Biochemist: The target is an antirestriction protein from Photorhabdus: MFSTQSWLEALLKKMFFRRAIRLCPGYQGDFWEGRVLSNGIFYAVPTFQQQYRVFVEDNGFEGIMSAEAFGITVTLFSLYELADFSEQDDDIKAFHALYGYARGHSEAEKILAAID

The starting nanobody, numbered sequentially like the target, is: EVQLVESGGGVVQPGGSLRLSCAASGFTIGLAHLYWYRQAAGIERELIASIDPLGDTDYVDSVKGRFTISRDNSENTMYLQMNSLRAEDTGLYYCAKSKGISSSRAVVRNEDRFVWGQGTLVTVSS

The two are predicted to dock like this:
Amino acid sequence: MFSTQSWLEALLKKMFFRRAIRLCPGYQGDFWEGRVLSNGIFYAVPTFQQQYRVFVEDNGFEGIMSAEAFGITVTLFSLYELADFSEQDDDIKAFHALYGYARGHSEAEKILAAID
Amino acid sequence: EVQLVESGGGVVQPGGSLRLSCAASGFTIGLAHLYWYRQAAGIERELIASIDPLGDTDYVDSVKGRFTISRDNSENTMYLQMNSLRAEDTGLYYCAKSKGISSSRAVVRNEDRFVWGQGTLVTVSS
């Protein structure tokens, strides 16, 4: 993560919540908790529900994910958009780190299908 | 706009080699899951190789050990090195990018989940 400026942090938050709304039919807002693993991987997890219905218009994925899997999915979309826009190595590395974590997750099949 | 342009096809003798290129624009190739497909006359397109964002590759059995997928992030280009070519490798070769992870403004919903290049023809003459 490469942001030290408040306007860039605000933009990232807008991208994140816009993506959450787009991916979750009927989304009415949520409270999100950040997760930072000991190896520096980060993502956010919504807290109001245990499961979330996810629909990805571009590839047709539809499925139900745990809060953690949905959080990882939204974070991967957000990190992709940031890395693609900035082309900064640290942003690309952040996306790759979370992608690698997602591949080992118990719901990897759903997460990877949603982002593919 | 996401675009893929294949090149490097041609006529080659059995046992020969070719290297195909897939030049990408409109996205960062190192963030994407990318694919090579081929299509022989009268047959459906066949997935032959893929490379994920981490650089991990996968191949169908018919090309394992003969074909190598790679990418060069600085040139935003994917490659397919084809060695020990056989007549059965003759066909139109396509690169493809999945539409799932992309800019929300860059992708228009359609029934195909891939963005395709135009294809490059490989002919292995016996």
């Amino acid at each position: 993560m490469f942001s030290t400026q408040s306007w860039l942090e605000a933009l990232l938050k807008k991208m994140f919540f816009r993506r959450a709304i787009r991916l979750c039919p009927g989304y009415q807002g949520d409270f999100w908790e950040g997760r930072v693993l000991s190896n520096g991987i980060f993502y956010a997890v919504p807290t109001f529900q245990q499961q979330y219905r996810v629909f990805v218009e571009d590839n047709g994925f539809e499925g139900i994910m745990s809060a953690e899997a949905f959080g990882i999915t939204v974070t991967l979309f957000s990190l992709y958009e940031l890395a693609d826009f900035s082309e900064q190595d640290d942003d690309i590395k952040a996306f790759h780190a979370l992608y690698g974590y997602a591949r080992g997750h118990s719901e990897a099949e759903k997460i990877l299908a949603a982002i593919d | 706009e996401v675009q893929l342009v294949e090149s490097g096809g041609g006529v080659v003798q059995p046992g020969g080699s070719l290297r195909l290129s897939c030049a990408a624009s409109g996205f960062t190739i190192g963030l994407a899951h990318l694919y090579w497909y081929r299509q022989a006359a009268g047959i459906e397109r066949e997935l032959i190789a893929s490379i994920d964002p981490l650089g991990d590759t996968d191949y169908v059995d018919s090309v394992k050990g003969r074909f190598t997928i790679s990418r060069d992030n600085s040139e935003n280009t994917m490659y397919l090195q084809m060695n020990s070519l056989r007549a059965e490798d003759t066909g139109l070769y396509y690169c493809a990018k999945s539409k799932g992870i992309s800019s929300s403004r860059a992708v228009v919903r359609n029934e195909d989940r891939f963005v395709w290049g135009q294809g490059t023809l490989v002919t292995v003459s016996s």

Every structure and effect discussed here is computed by a prediction model rather than measured.

In the binder, Gly30 hydrogen-bonds to target His96, Ser98 bonds to Asp116, Ile101 nestles among Phe77, Tyr80, Phe95 and Ile115, and Val107 has no lasting contact. Evaluate Gly30 to His, Ser98 to Val, Ile101 to Tyr and Val107 to Tyr: better binder, worse or equivalent?

Structural biologist: Far worse, by prediction, so the starting design remains the parent. The model cannot place the variant reliably. Larger side chains may crowd the interface, but no single mutation can be blamed.

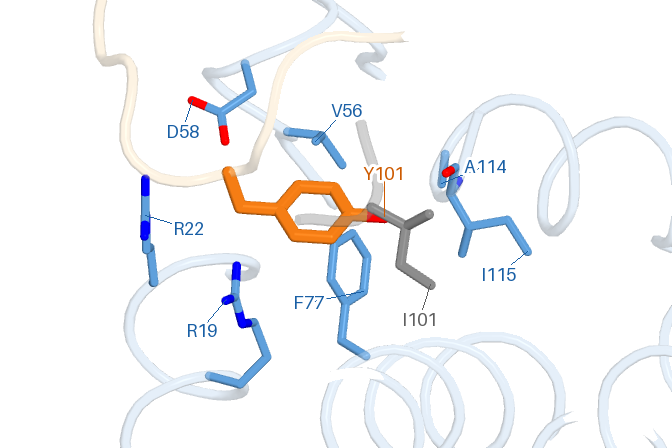
Ile101 to Tyr on the parent's pose, with the old side chain gray, the new one orange and target residues, including Phe77 and Ile115, blue. In every panel, a dashed line is a polar contact in that particular model; a bond that most other predictions lack is treated as absent in the text.

Biochemist: Binder Asp56 forms a salt bridge with target Arg103, and Ser104 grazes Arg22. How do Asp56 to Asn and Ser104 to Arg affect the favourability of binding?

Structural biologist: It is predicted to rise, and this design becomes the parent. Asn56 only brushes target Arg103 and Arg104 finds no steady partner, so the contacts don't explain the gain.

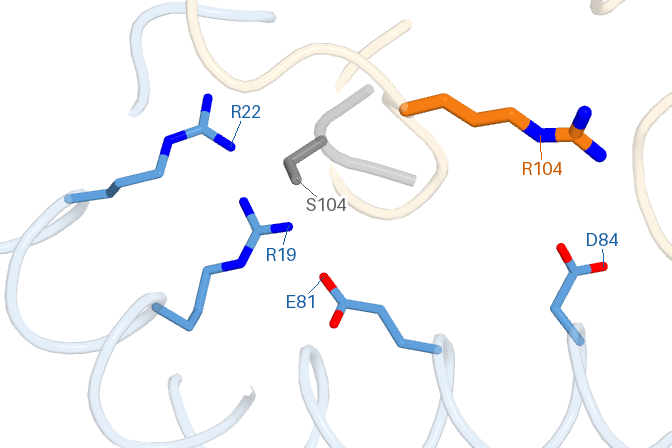
Ser104 to Arg, with target Arg19, Arg22, Glu81 and Asp84.

Biochemist: Binder His33 lightly touches target Tyr99 and Asp116, and Arg105 grazes Arg22. Is it true that His33 to Tyr with Arg105 to Ser binds more poorly than the parent?

Structural biologist: Yes, predicted binding is far poorer. No dependable pose emerges, which leaves the cause open.

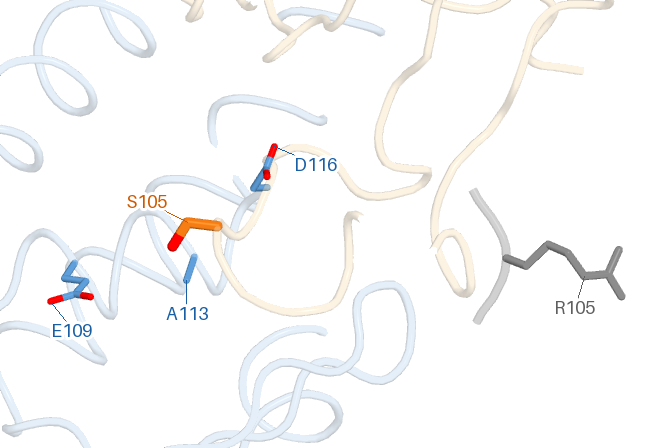
Arg105 to Ser on the parent's pose, with target Glu109, Ala113 and Asp116.

Biochemist: Binder Phe27 skims target Tyr80 and Asp84, Thr28 hydrogen-bonds to Asp84, and Pro53 rests on Phe95 and Tyr99 while bonding to His96. Is Phe27 to Lys, Thr28 to Tyr and Pro53 to Asn, plus His33 to Lys, a downgrade?

Structural biologist: Yes, a predicted downgrade. Lys27 gains a salt bridge to target Asp84, Tyr28 leans on Ile92, Lys33 grazes Asp116, and Asn53 bonds to His96 but leaves Phe95. Hydrogen bonds from binder positions 28, 30 and 98 vanish, perhaps outweighing the new charge pair.

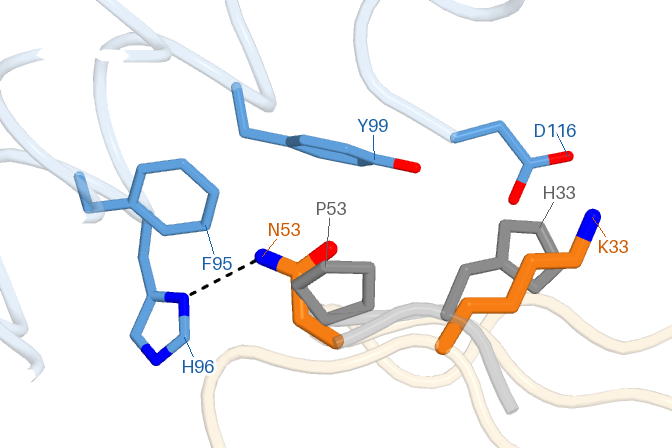
Pro53 to Asn and His33 to Lys, with target Phe95, His96, Tyr99 and Asp116.

Biochemist: Evaluate the effect on affinity of His33 to Trp alone, at that CDR1 position beside target Tyr99 and Asp116.

Structural biologist: Computed affinity drops sharply. Trp33 hydrogen-bonds to target Tyr99 and presses against it and Ile115, but binder Thr28 and Ser98 lose their bonds to Asp84 and Asp116. The bulky ring probably wedges the surfaces apart.

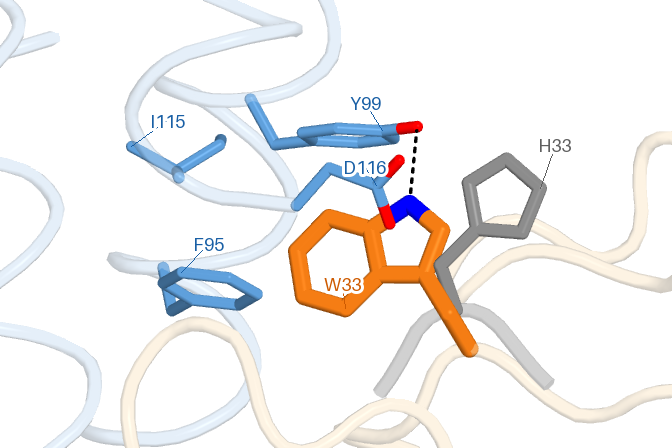
His33 to Trp, with target Phe95, Tyr99, Ile115 and Asp116.

Biochemist: Binder Tyr35 hydrogen-bonds to target Asp116, while Phe27 and Asn110 make glancing contacts and Arg104 no steady one. If built, would Phe27 to Met, Tyr35 to Phe, Arg104 to Ile and Asn110 to Arg beat the parent?

Structural biologist: Probably not; it is expected to fall far short. Phe35 lacks the bonding hydroxyl, Met27 and Arg110 hold nothing, and Ile104 merely skims target Glu81, Asp84 and Phe85. Binder Thr28 also loses a bond to Asp84, and Ile101 leaves Phe95, so several losses may add up.

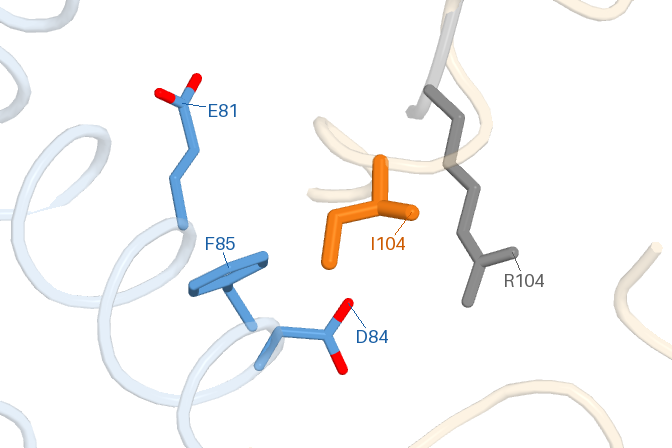
Arg104 to Ile, with target Glu81, Asp84 and Phe85.

Biochemist: Binder Ile29, Ser103 and Arg104 have no stable partners, and Arg105 grazes target Arg22. Are Ile29 to Phe, Ser103 to Gly, Arg104 to Pro and Arg105 to Ser together better, worse or equivalent?

Structural biologist: Better in the model, and all four carry forward. The pose shifts, bringing binder residues 103 to 105 alongside target Asp116. Binder Ser102 gains packing and a hydrogen bond with target Leu112, although Tyr35 and Pro53 lose their bonds. Glycine and proline may favour a CDR3 turn that fits here, but no mutation is isolated.

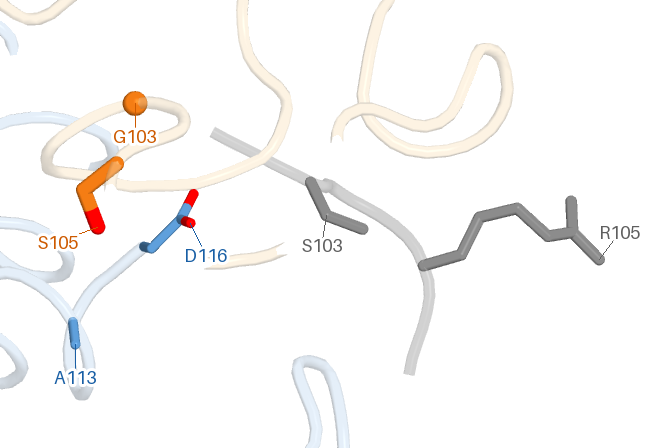
Arg105 to Ser and Ser103 to Gly, with the old binder laid onto the new pose beside target Ala113 and Asp116.

Biochemist: Binder Gly103 now just reaches target Asp116. What does Gly103 to Ala do to the favourability of binding?

Structural biologist: It goes down in the prediction. Ala103 still brushes Asp116, but binder Ser102 loses its hydrogen bond to that residue's backbone. The turn may need glycine's flexibility or small size.

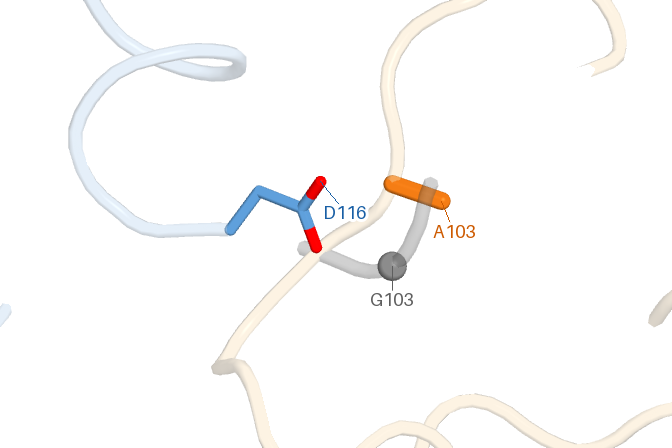
Gly103 to Ala, with target Asp116.

Biochemist: Binder Thr28 bonds to target Asp84 and touches Ile92, His33 skims Tyr99, and Arg109 and Phe114 lack steady contacts. Would Thr28 to Ile, His33 to Tyr, Arg109 to Gly and Phe114 to Ala bind more poorly than the parent?

Structural biologist: Yes, much more poorly, as modelled. Ile28 lies against target Glu87 and Ile92 but has no hydroxyl for Asp84, Tyr33 makes only faint contacts, and Gly109 and Ala114 make none. Despite some new CDR3 contacts, binder Ile101 and Ser102 lose bonds to the target backbone, which plausibly adds to the cost.

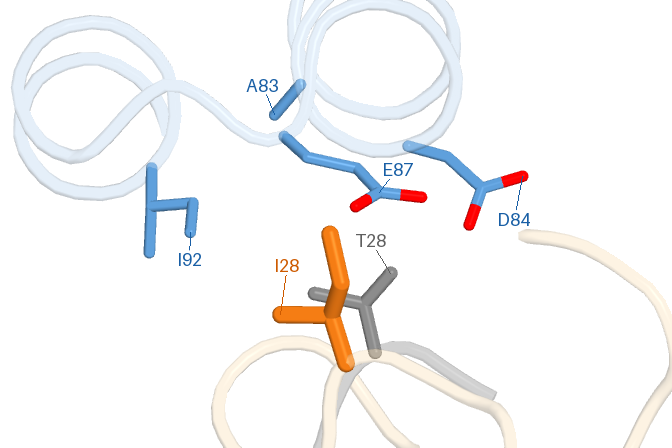
Thr28 to Ile, with target Ala83, Asp84, Glu87 and Ile92.

Biochemist: Binder Ile101 sits among target Phe77, Tyr80, Phe95 and Ile115, pairing backbones with Ile115. Should Ile101 to Phe be considered a downgrade?

Structural biologist: Yes, the prediction makes it one. Phe101 keeps those neighbours and adds target Leu76, but the backbone bond goes, as do binder Ser102's bonds to Leu112 and Ile115. The ring seems to fit only by displacing the loop.

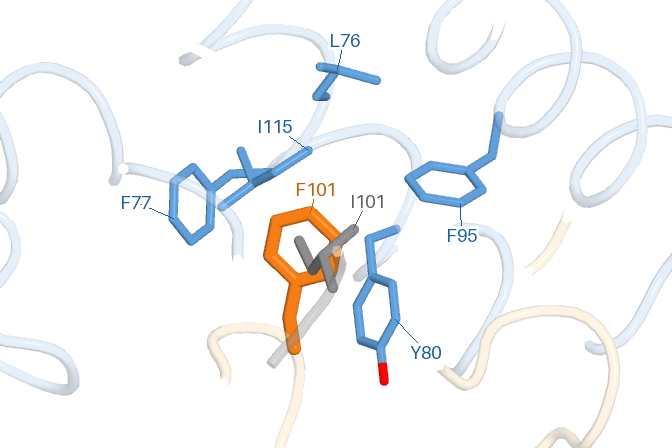
Ile101 to Phe, with target Leu76, Phe77, Tyr80, Phe95 and Ile115.

Biochemist: Binder Leu31 tucks against target Tyr80, Ala83, Asp84, Ile92 and Phe95, Asp52 pairs with Arg103, and Ser105 and Arg113 meet Asp116. How do Leu31 to Phe, Asp52 to Glu, Ser105 to Met and Arg113 to Gly affect affinity?

Structural biologist: Predicted affinity decreases greatly, and the pose is too uncertain to read. Phenylalanine might overfill leucine's niche, though any of the four could contribute.

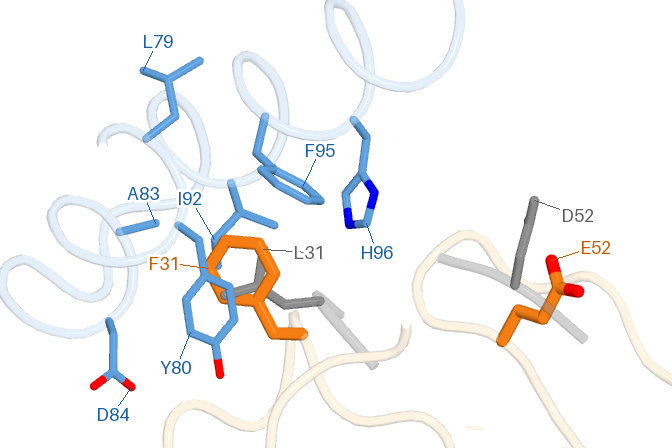
Leu31 to Phe and Asp52 to Glu, with target residues including Tyr80, Ile92 and Phe95.

Biochemist: Binder Asp52 has that salt bridge, Gly103 and Ser105 brush target Asp116, and Val107 grazes Asn59. Would Asp52 to Trp, Gly103 to His, Ser105 to Tyr and Val107 to Asn outdo the parent?

Structural biologist: Probably not; it is predicted to lag far behind, with no trustworthy placement. Removing the charge pair and crowding the CDR3 turn are both plausible causes.

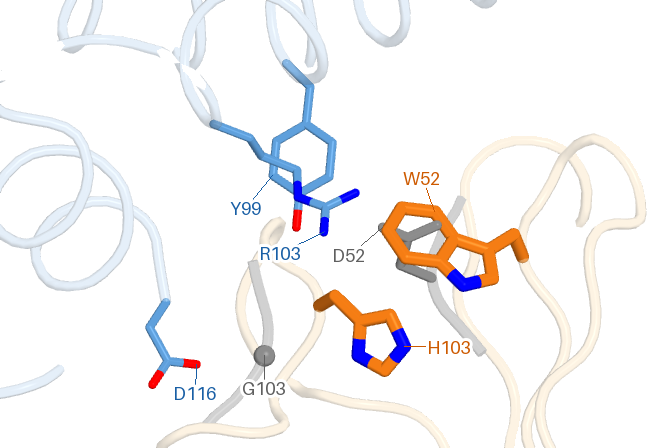
Asp52 to Trp and Gly103 to His, with target Tyr99, Arg103 and Asp116.

Biochemist: Binder Leu31 fills its largely hydrophobic niche, while His33, Asn56 and Gly100 touch the target only lightly. Evaluate Leu31 to His, His33 to Thr, Asn56 to Val and Gly100 to His: better, worse or equivalent?

Structural biologist: A far worse predicted binder, with no clear binding mode. Polar histidine may suit leucine's site badly, but its effect can't be separated from the others.

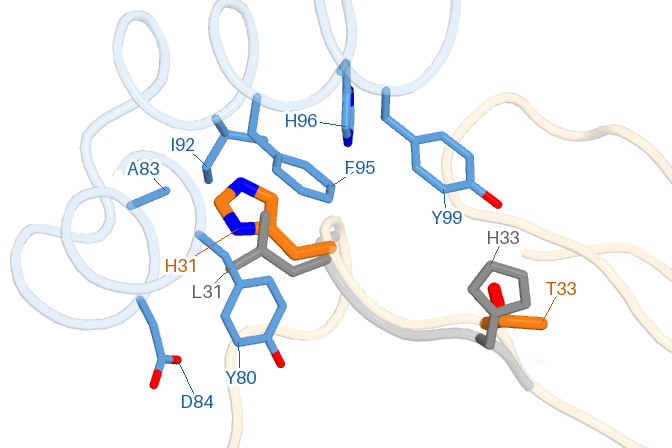
Leu31 to His and His33 to Thr on the parent's pose, with target residues including Tyr80, Phe95 and Tyr99.

Biochemist: Binder Pro104 makes slight contact with target Asp116. How does the favourability of binding respond to Pro104 to Ile?

Structural biologist: It is computed to fall. Ile104 gains packing against target Leu112 and a backbone bond to Asp116, so the contacts don't account for it. Proline's rigidity may help hold the loop.

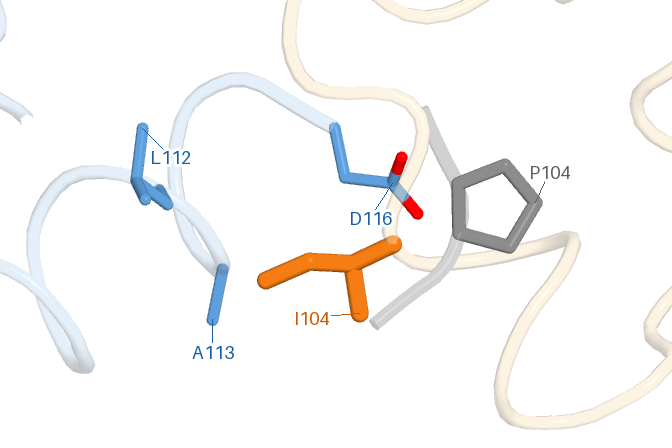
Pro104 to Ile, with target Leu112, Ala113 and Asp116.

Biochemist: In CDR2, Leu54 lies against target His96 and Tyr99. Does Leu54 to Phe bind more poorly than the parent?

Structural biologist: Yes, far more poorly by prediction. Phe54 additionally reaches target Gly100, but binder Pro53 trades Phe95 and Tyr99 for His96. The larger ring likely pushes CDR2 out of its seat on this helix.

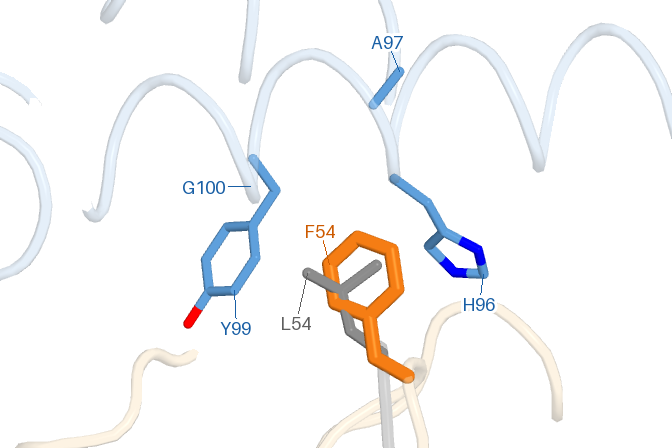
Leu54 to Phe, with target His96, Ala97, Tyr99 and Gly100.

Biochemist: Phe114, in CDR3, has no persistent target contact. Is Phe114 to Ala on its own a downgrade?

Structural biologist: No, a predicted upgrade, and it becomes the parent. Ala114 makes no contact either, but binder Ala106 now touches and hydrogen-bonds to target Asp116, and Arg113 rests on Asp58. Removing the ring may let CDR3 settle closer. Its companions apparently masked the benefit in the earlier combination.

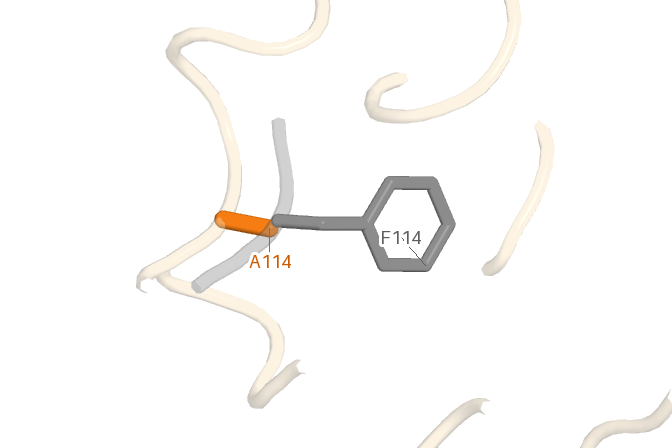
Phe114 to Ala, with no target residue near enough to draw.

Biochemist: Binder Gly30 bonds through its backbone to target His96, and Asp52 bonds to Tyr99 and pairs with Arg103. Would Gly30 to Asn with Asp52 to Met beat the parent?

Structural biologist: Probably not; the model puts it far behind. Asn30 keeps the bond and adds contact with target Ile92. Met52 touches Tyr99 but forms neither the hydrogen bond nor the salt bridge, and binder Pro53 slips off Phe95 and Tyr99. The lost charge is a reasonable suspect, though not isolated.

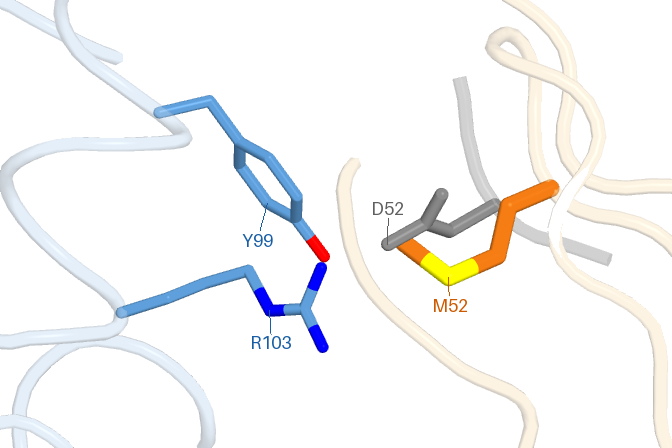
Asp52 to Met, with target Tyr99 and Arg103.

Biochemist: Which design is best overall?

Structural biologist: The one combining Ile29 to Phe, Asp56 to Asn, Ser103 to Gly, Ser104 to Pro, Arg105 to Ser and Phe114 to Ala. It has a confidently modelled interface and is predicted to bind far better than the start: EVQLVESGGGVVQPGGSLRLSCAASGFTFGLAHLYWYRQAAGIERELIASIDPLGNTDYVDSVKGRFTISRDNSENTMYLQMNSLRAEDTGLYYCAKSKGISGPSAVVRNEDRAVWGQGTLVTVSS

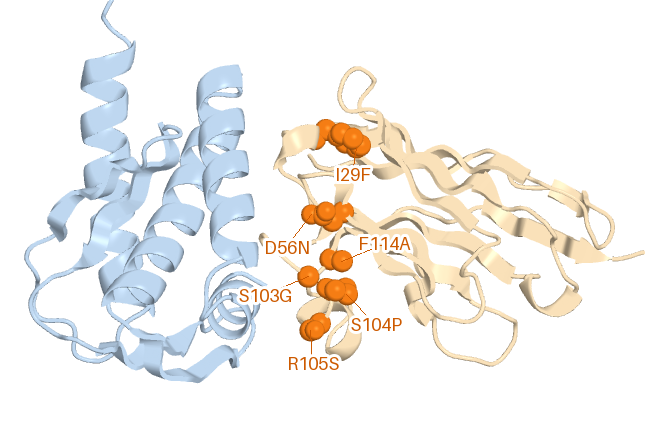
The final complex, with the target pale blue, the binder pale orange and side chains that differ from the start as orange spheres.

Biochemist: What does this target want from a binder?

Structural biologist: The predictions favour medium-sized aliphatic side chains: binder Leu31 and Ile101 against the patch around target Tyr80 and Phe95, and Pro53 and Leu54 along the helix bearing Tyr99. Around these they favour a hydroxyl at binder position 28 for target Asp84, a backbone bond from Gly30 to His96, and aspartate at 52 for Tyr99 and Arg103. The evidence for positions 28, 30, 31, 52 and 53 comes only from contacts and combined mutations.

In CDR3, they favour Gly103, Pro104 and a small residue at 114, which seem to let Ser102 bond to the target backbone and the loop gather around target Asp116. They disfavour enlarging binder positions 33, 54 or 101 with aromatic rings, each of which gains local contacts while costing hydrogen bonds or packing elsewhere.